Engineer: The target is a bacterial winged helix-turn-helix transcriptional regulator, with this sequence: MFGENGEKNQSDAKRASRILECLSSPIRLLIVCSLIDGAKNVSAFTSKIGTTKGNISQHLRILEDNGILESEKKGNKVFYSIKNKKIIKLIKEVKKVCQKEKL

The starting nanobody, numbered sequentially along its chain, is: QVQLVESGGGLVQAGGSLRLSCAASESIDSFNVVGWFRQAPGPEREFVATIFLLEGNKYYRNSVKGRFTISRDNAKNTVYLQMNNMKPEDTAVYYCAALSLLSIEGDGLEWYWGQGTQVTVSS

Modelled complex:
Amino acid sequence: MFGENGEKNQSDAKRASRILECLSSPIRLLIVCSLIDGAKNVSAFTSKIGTTKGNISQHLRILEDNGILESEKKGNKVFYSIKNKKIIKLIKEVKKVCQKEKL
Amino acid sequence: QVQLVESGGGLVQAGGSLRLSCAASESIDSFNVVGWFRQAPGPEREFVATIFLLEGNKYYRNSVKGRFTISRDNAKNTVYLQMNNMKPEDTAVYYCAALSLLSIEGDGLEWYWGQGTQVTVSS
């Protein structure tokens, strides 16, 4: 009794797990947050986040390979942006869960 | 309001050592990143050393790696920068900084900065 819904549900669960695993890294979460207001090159991340270019580049590759970010070459620089804008909404909801309630 | 207060700056001879301290008005563990930036005469503040607090990893600018050490003392809410084998190129105003990721406004990153402390390395 294995139907098409069973196969689709397993594929959806695998995709969701991959996205959440990719975003669970503190440095990758910071990178994605820094892109909410627009695309940035590698140098902007080092000054914005306070880590090395090598560390940033490693995590940018992971984020791009997993479909969270995309890149575009403009002149001699590579700019990264959030590929699926729904990721922004997801991150904002996670932050609301984490924030203390206002009084 | 979060306050960061630096101390320990001053004049040191090349090859010498200084230790900077940064006292925070709230727990260091409430931030995602803490560390030190510096600004020499010129336009840009540059990263020196940071601690990523959830994972515990430390990162250093290449020009200071092996000479500078960042550390923290949670009981004192204090971040330290031990600067050894100092060079004239290390001359700058040093700023303690902390980053919080919990704001839902803008890009959601919120930096807090100290007032800065001058470090001068004479030859």

Analyst: All structures and binding outcomes here come from computational prediction, with no laboratory measurement behind them.

Engineer: What happens with V33I in CDR1 and Y59Q in CDR2?

Analyst: Predicted affinity is lower. Binder Y59 lies against target T51 and N55 and hydrogen bonds to N55, while glutamine touches and bonds to T51 alone. I33 sits more firmly on target L30 than valine does. Losing N55 may be the cost, but the two changes act together.

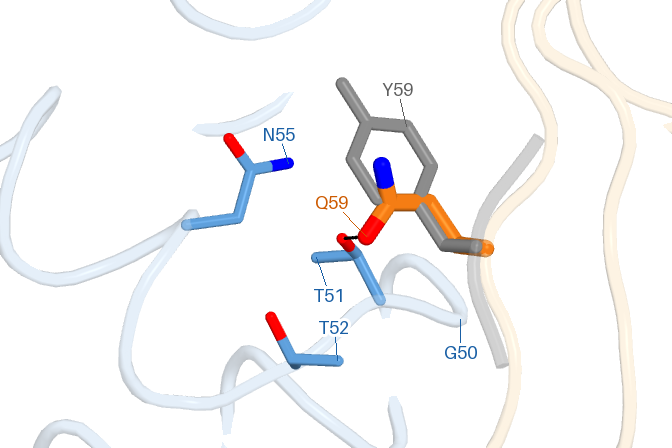
Y59Q beside target G50, T51, T52 and N55, with the old side chain gray, the new one orange and target residues blue. Only one of the repeated predictions is pictured each time, with dashes for its possible hydrogen bonds; the text goes by what most predictions agree on, which may be fewer bonds.

Engineer: And F52L, in CDR2?

Analyst: It comes out behind in the prediction. The binder's phenylalanine spans target I27, L30, I49 and T51, whereas leucine keeps only I27. A flat ring may fit this spot better than a branched chain.

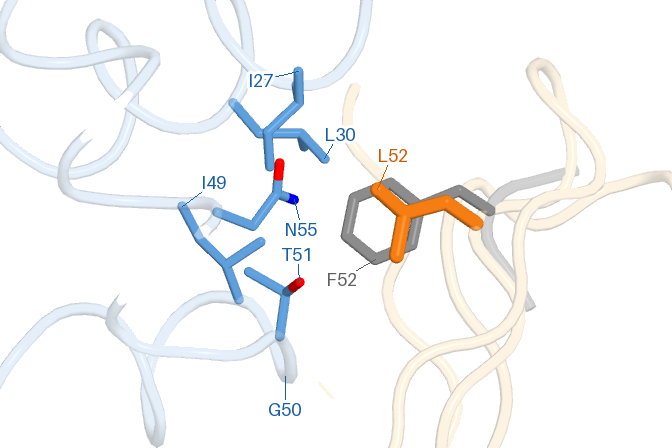
F52L with target I27, L30, I49, G50, T51 and N55.

Engineer: What about V33T?

Analyst: The prediction is essentially unchanged. Threonine is about valine's size, and both merely graze target L30 and I49, which may be why a hydroxyl is tolerated. Binder D107 gains a backbone hydrogen bond with target D37, to no evident benefit.

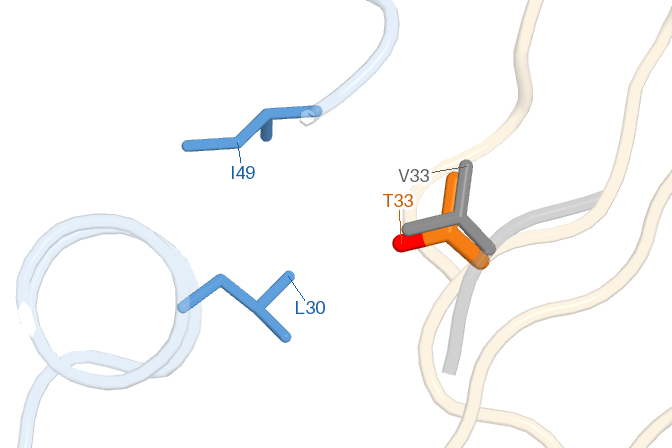
V33T near target L30 and I49.

Engineer: How do L54T in CDR2 and L102V in CDR3 fare together?

Analyst: They come out level in the prediction. Threonine rests against target P26 as leucine does. Valine keeps the backbone hydrogen bond to target Q99, which needs no particular side chain, and adds some packing there.

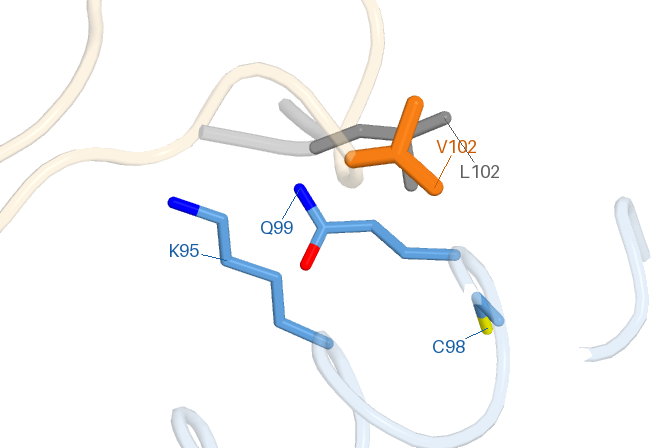
L102V with target K95, C98 and Q99.

Engineer: What does I104L do in CDR3?

Analyst: Predicted affinity stays about the same. Isoleucine only brushes target K95, while leucine settles against it. Both are hydrophobic and equal in size, so the swap may simply be too mild to matter. The starting design is still the reference.

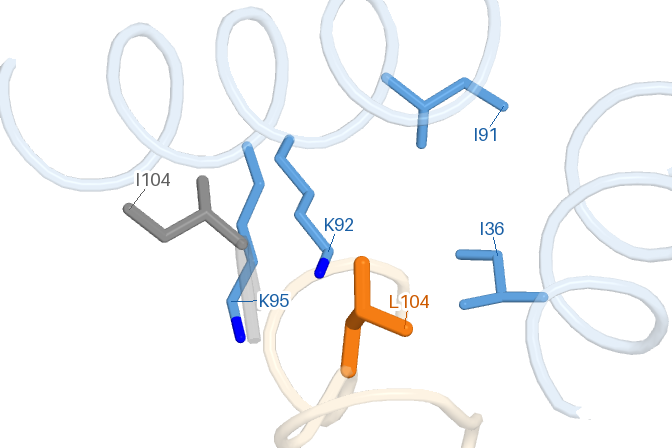
I104L near target I36, I91, K92 and K95, with the old binder laid onto the new pose.

Engineer: And N32F, in CDR1?

Analyst: The modelled interface improves, and this becomes the reference. Asparagine has no lasting contact with the target, but phenylalanine lies against target L30. Meanwhile binder L101 leaves target L29 and L30 and picks up K95. The ring probably helps by covering a hydrophobic helix surface, though the CDR3 rearrangement may contribute.

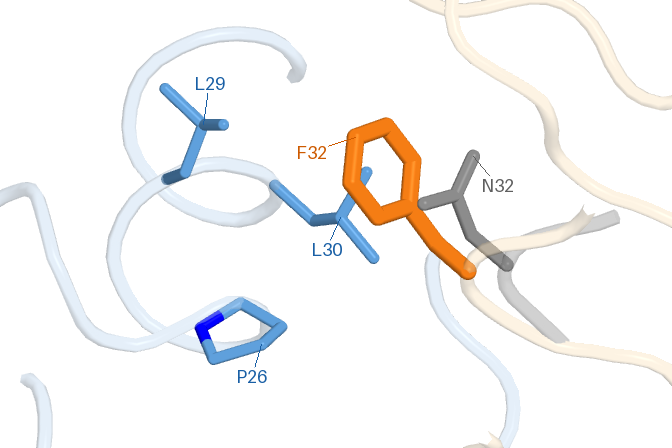
N32F with target P26, L29 and L30.

Engineer: With F32 in place, what about Y59Q together with W111S in CDR3?

Analyst: The pair is predicted to impair binding. Tyrosine here reaches target T51, T52 and N55, and glutamine again keeps just T51. Binder W111 lies along target K48 and I49 and hydrogen bonds to the K48 backbone, all of which serine loses. Binder I104 also lets go of target C33 and K95. Removing either aromatic could account for the decline.

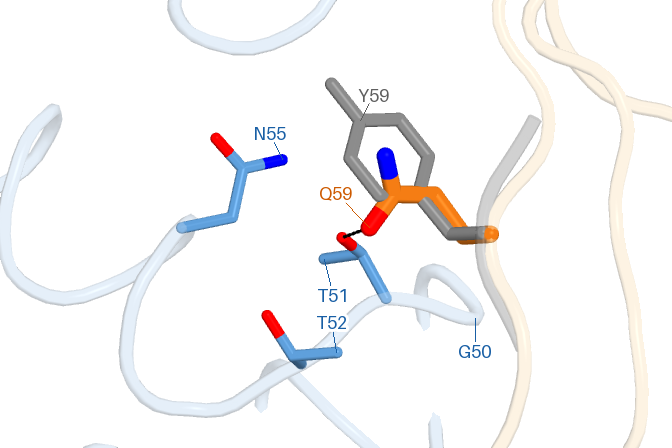
Y59Q with target G50, T51, T52 and N55.

Engineer: How does L101F do in CDR3?

Analyst: It is computed to be neutral. Leucine touches target K95 and C98. Phenylalanine reaches L29, L30, C33 and K95, with a backbone hydrogen bond to K95. However, binder I104 loses its own contact with target C33 and its bond to K95, so the ring seems largely to take over a neighbor's role.

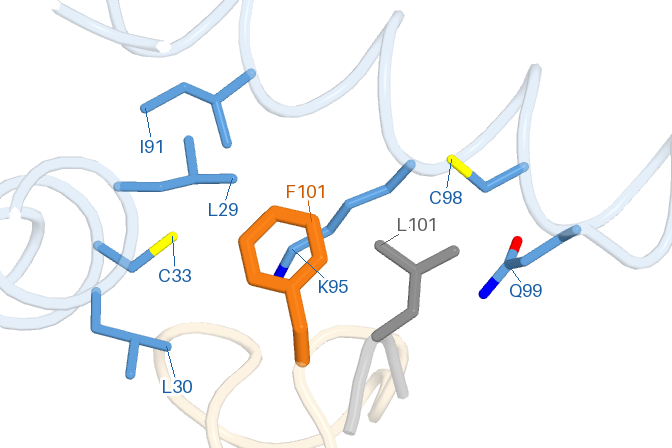
L101F among target L29, L30, C33, I91, K95, C98 and Q99.

Engineer: What of G106P and E110K, both in CDR3?

Analyst: Predicted affinity is higher, and both are carried into the reference. The contacts don't explain it: binder position 106 skims target I36 and K92 before and after, and position 110 has no persistent contact either way. Proline might stiffen the loop, or the charge reversal might alter its shape.

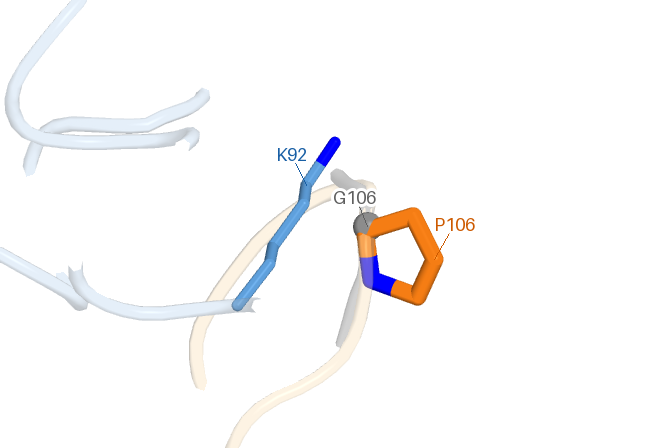
G106P near target K92.

Engineer: And D29S, in CDR1?

Analyst: The prediction hardly moves. Neither aspartate nor serine engages the target in any sustained way, so this charge appears dispensable.

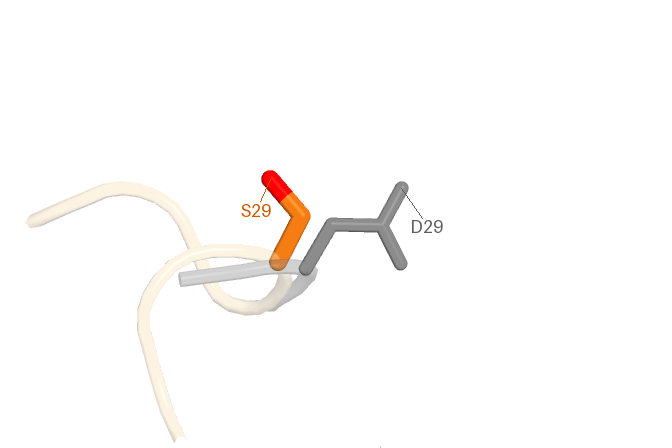
D29S, with no target residue close enough to be drawn.

Engineer: What happens with I104E?

Analyst: The modelled interface deteriorates sharply. In the reference, isoleucine nestles against target L29 and C33, and its backbone hydrogen bonds to K95. Glutamate gives all that up and only grazes K95 and Q99. Binder L101 also loses target K95, and binder L109 loses target L30. Since leucine was tolerated earlier, this site probably needs a hydrophobic side chain, even with a lysine nearby.

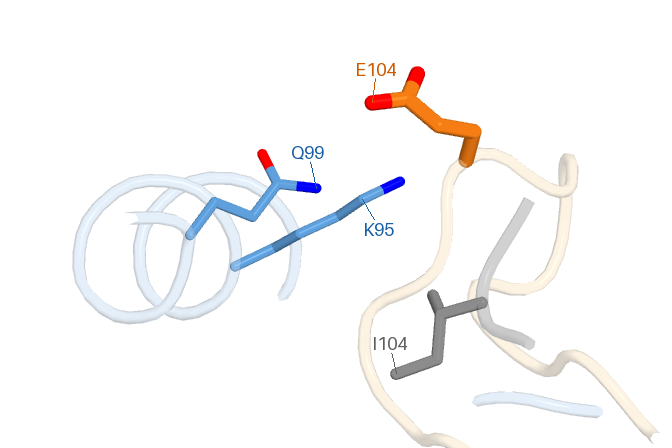
I104E near target K95 and Q99, with the old binder laid onto the new pose.

Engineer: How about Y59K with G108P in CDR3?

Analyst: That variant comes out far behind in the prediction, and its placement on the target is too uncertain to read new contacts from. It removes the tyrosine that meets target T51, T52 and N55, and a glycine lying lightly against target C33 and I36. Lysine may be a poor substitute for the ring, or proline may forbid a backbone shape the loop needs.

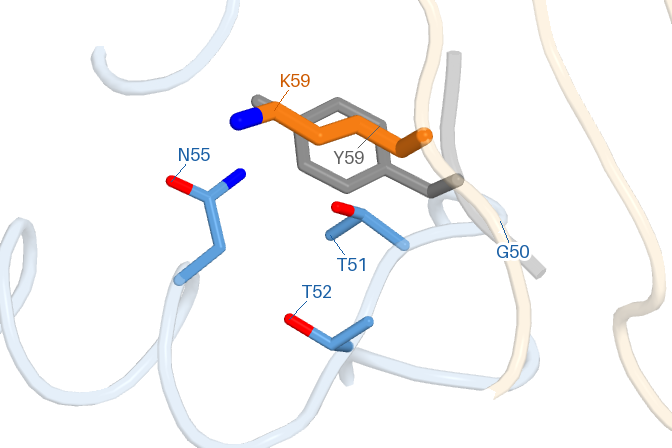
Y59K with target G50, T51, T52 and N55.

Engineer: What does F52H do?

Analyst: It is computed to be favorable and joins the reference. Phenylalanine lies against target I27, I49 and T51. Histidine trades that packing for a hydrogen bond to the backbone of target G50. It keeps a flat ring and adds a polar group, whereas leucine, tried on the starting design, offers neither. That suggests a well-placed hydrogen bond can outweigh hydrophobic contact here.

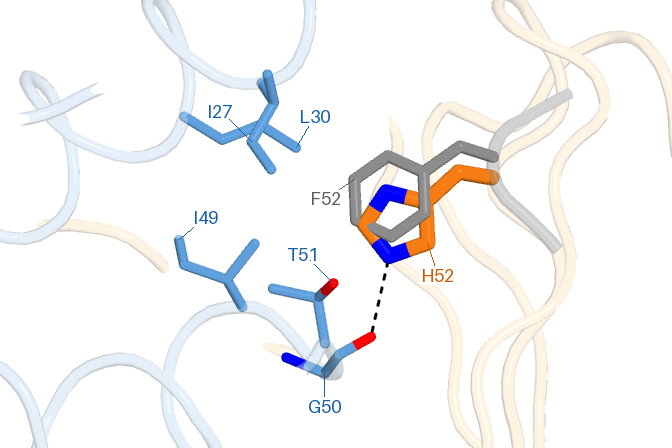
F52H with target I27, L30, I49, G50 and T51.

Engineer: On that background, what about L101F with E105S in CDR3?

Analyst: The combination is computed to be unfavorable. Phenylalanine keeps leucine's contacts with target K95 and C98 and adds Q99. Binder E105 lightly touches target I36 and K95, and serine retains only I36. Losing a negative charge near that lysine could matter, as L101F alone was neutral, but that was on an earlier reference, so the cause stays open.

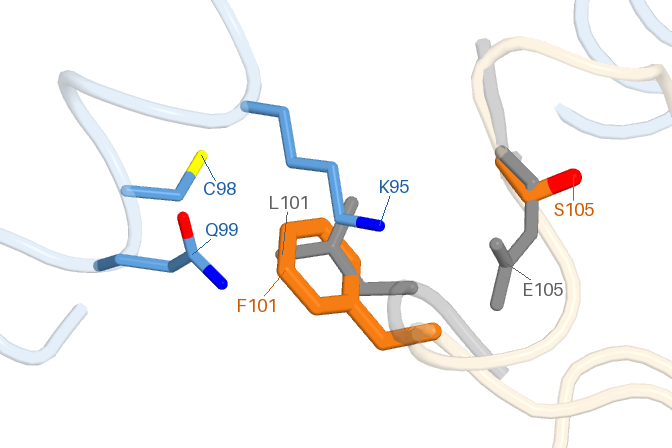
L101F and E105S with target K95, C98 and Q99.

Engineer: And L102D with P106G?

Analyst: Predicted affinity is much the same. Leucine only skims target K95 and Q99, while aspartate hydrogen bonds to Q99. Glycine stays loosely near target I36 and K92, as proline does. Either both changes matter little, or the new bond offsets a cost of losing proline.

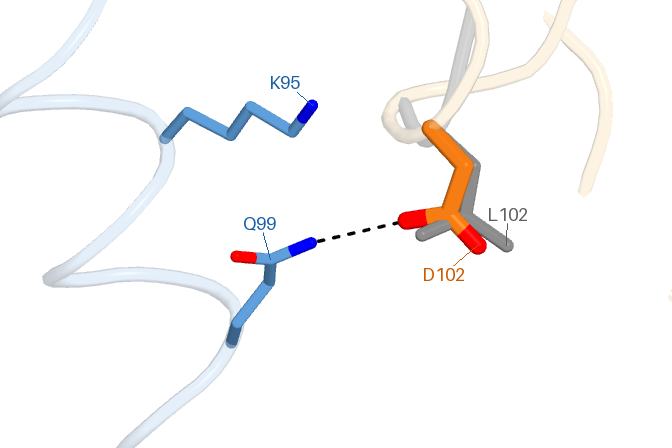
L102D with target K95 and Q99.

Engineer: What about S100T, in CDR3?

Analyst: It makes no appreciable difference in the prediction. Neither residue keeps up a contact with the target, and the extra methyl group seems easily accommodated.

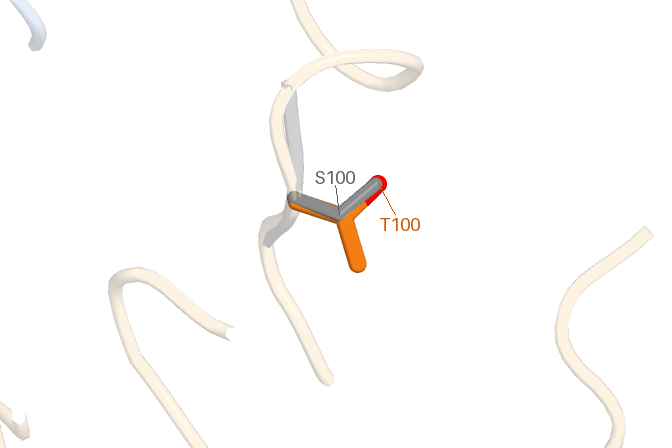
S100T, with no target residue close enough to be drawn.

Engineer: How do P106G and K110E fare together?

Analyst: The modelled interface deteriorates, so P106 and K110 stay. This undoes the earlier paired change, and again neither position makes firm contact. Elsewhere, binder D107 gains a salt bridge with target K48, but binder F37, L101 and I104 lose their packing with target S47, K95 and C33, respectively. The effect looks indirect. P106G was tolerated alongside L102D, which hints that position 110 matters, though no variant isolates it.

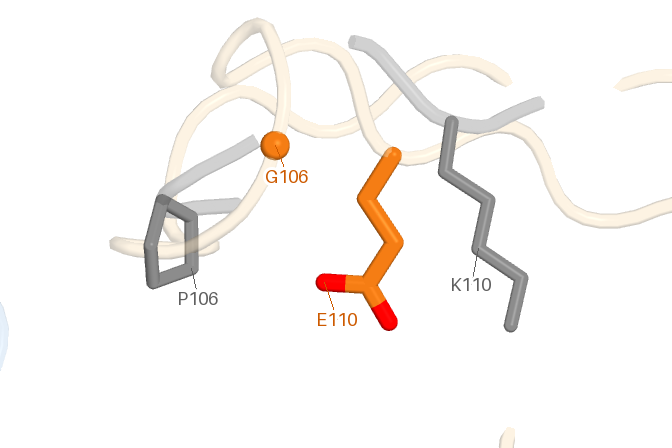
P106G and K110E, with the old binder laid onto the new pose and no target residue close enough to be drawn.

Engineer: Which design is best overall?

Analyst: The one carrying N32F, F52H, G106P and E110K. It comes out far ahead of the start in the prediction, with a confidently modelled interface. Its sequence is: QVQLVESGGGLVQAGGSLRLSCAASESIDSFFVVGWFRQAPGPEREFVATIHLLEGNKYYRNSVKGRFTISRDNAKNTVYLQMNNMKPEDTAVYYCAALSLLSIEPDGLKWYWGQGTQVTVSS

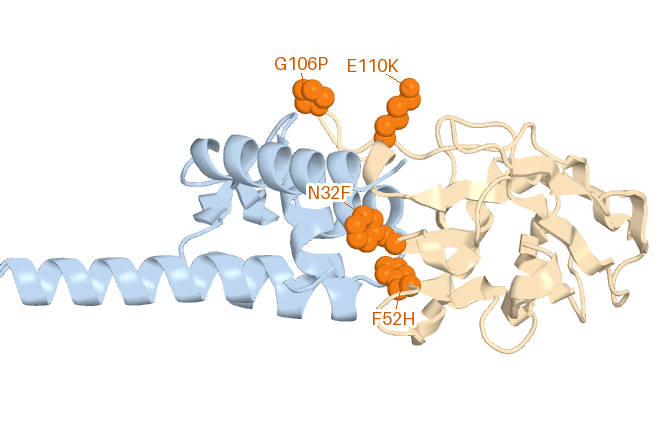
The whole final complex, with the target pale blue, the binder pale orange and side chains that differ from the start as orange spheres.

Engineer: So what does this target want from a binder?

Analyst: The predictions favor hydrophobic cover for the target helix bearing L30 and C33. Binder F32, L99 and L109 gather on L30, with I104 and L109 against C33. Binder L101 extends that cover to target K95 and C98, and the I104 backbone bonds to K95.

Along target K48 to N55, they favor rings that can also hydrogen bond: binder H52 to the G50 backbone, Y59 to N55, and W111 to the K48 backbone. Binder T50 also bonds to target G50, with framework F47 alongside. The case for Y59 and W111 is less direct, since neither was changed alone. Away from the firm contacts, binder P106 and K110 are favored as a pair, while positions 29, 33, 54, 100 and 102 accept at least some substitutions.

Above all, the predictions argue against glutamate at binder position 104 and the combination of Y59K with G108P. They also disfavor leucine at 52, L101F paired with E105S, and every variant tried that gives up Y59.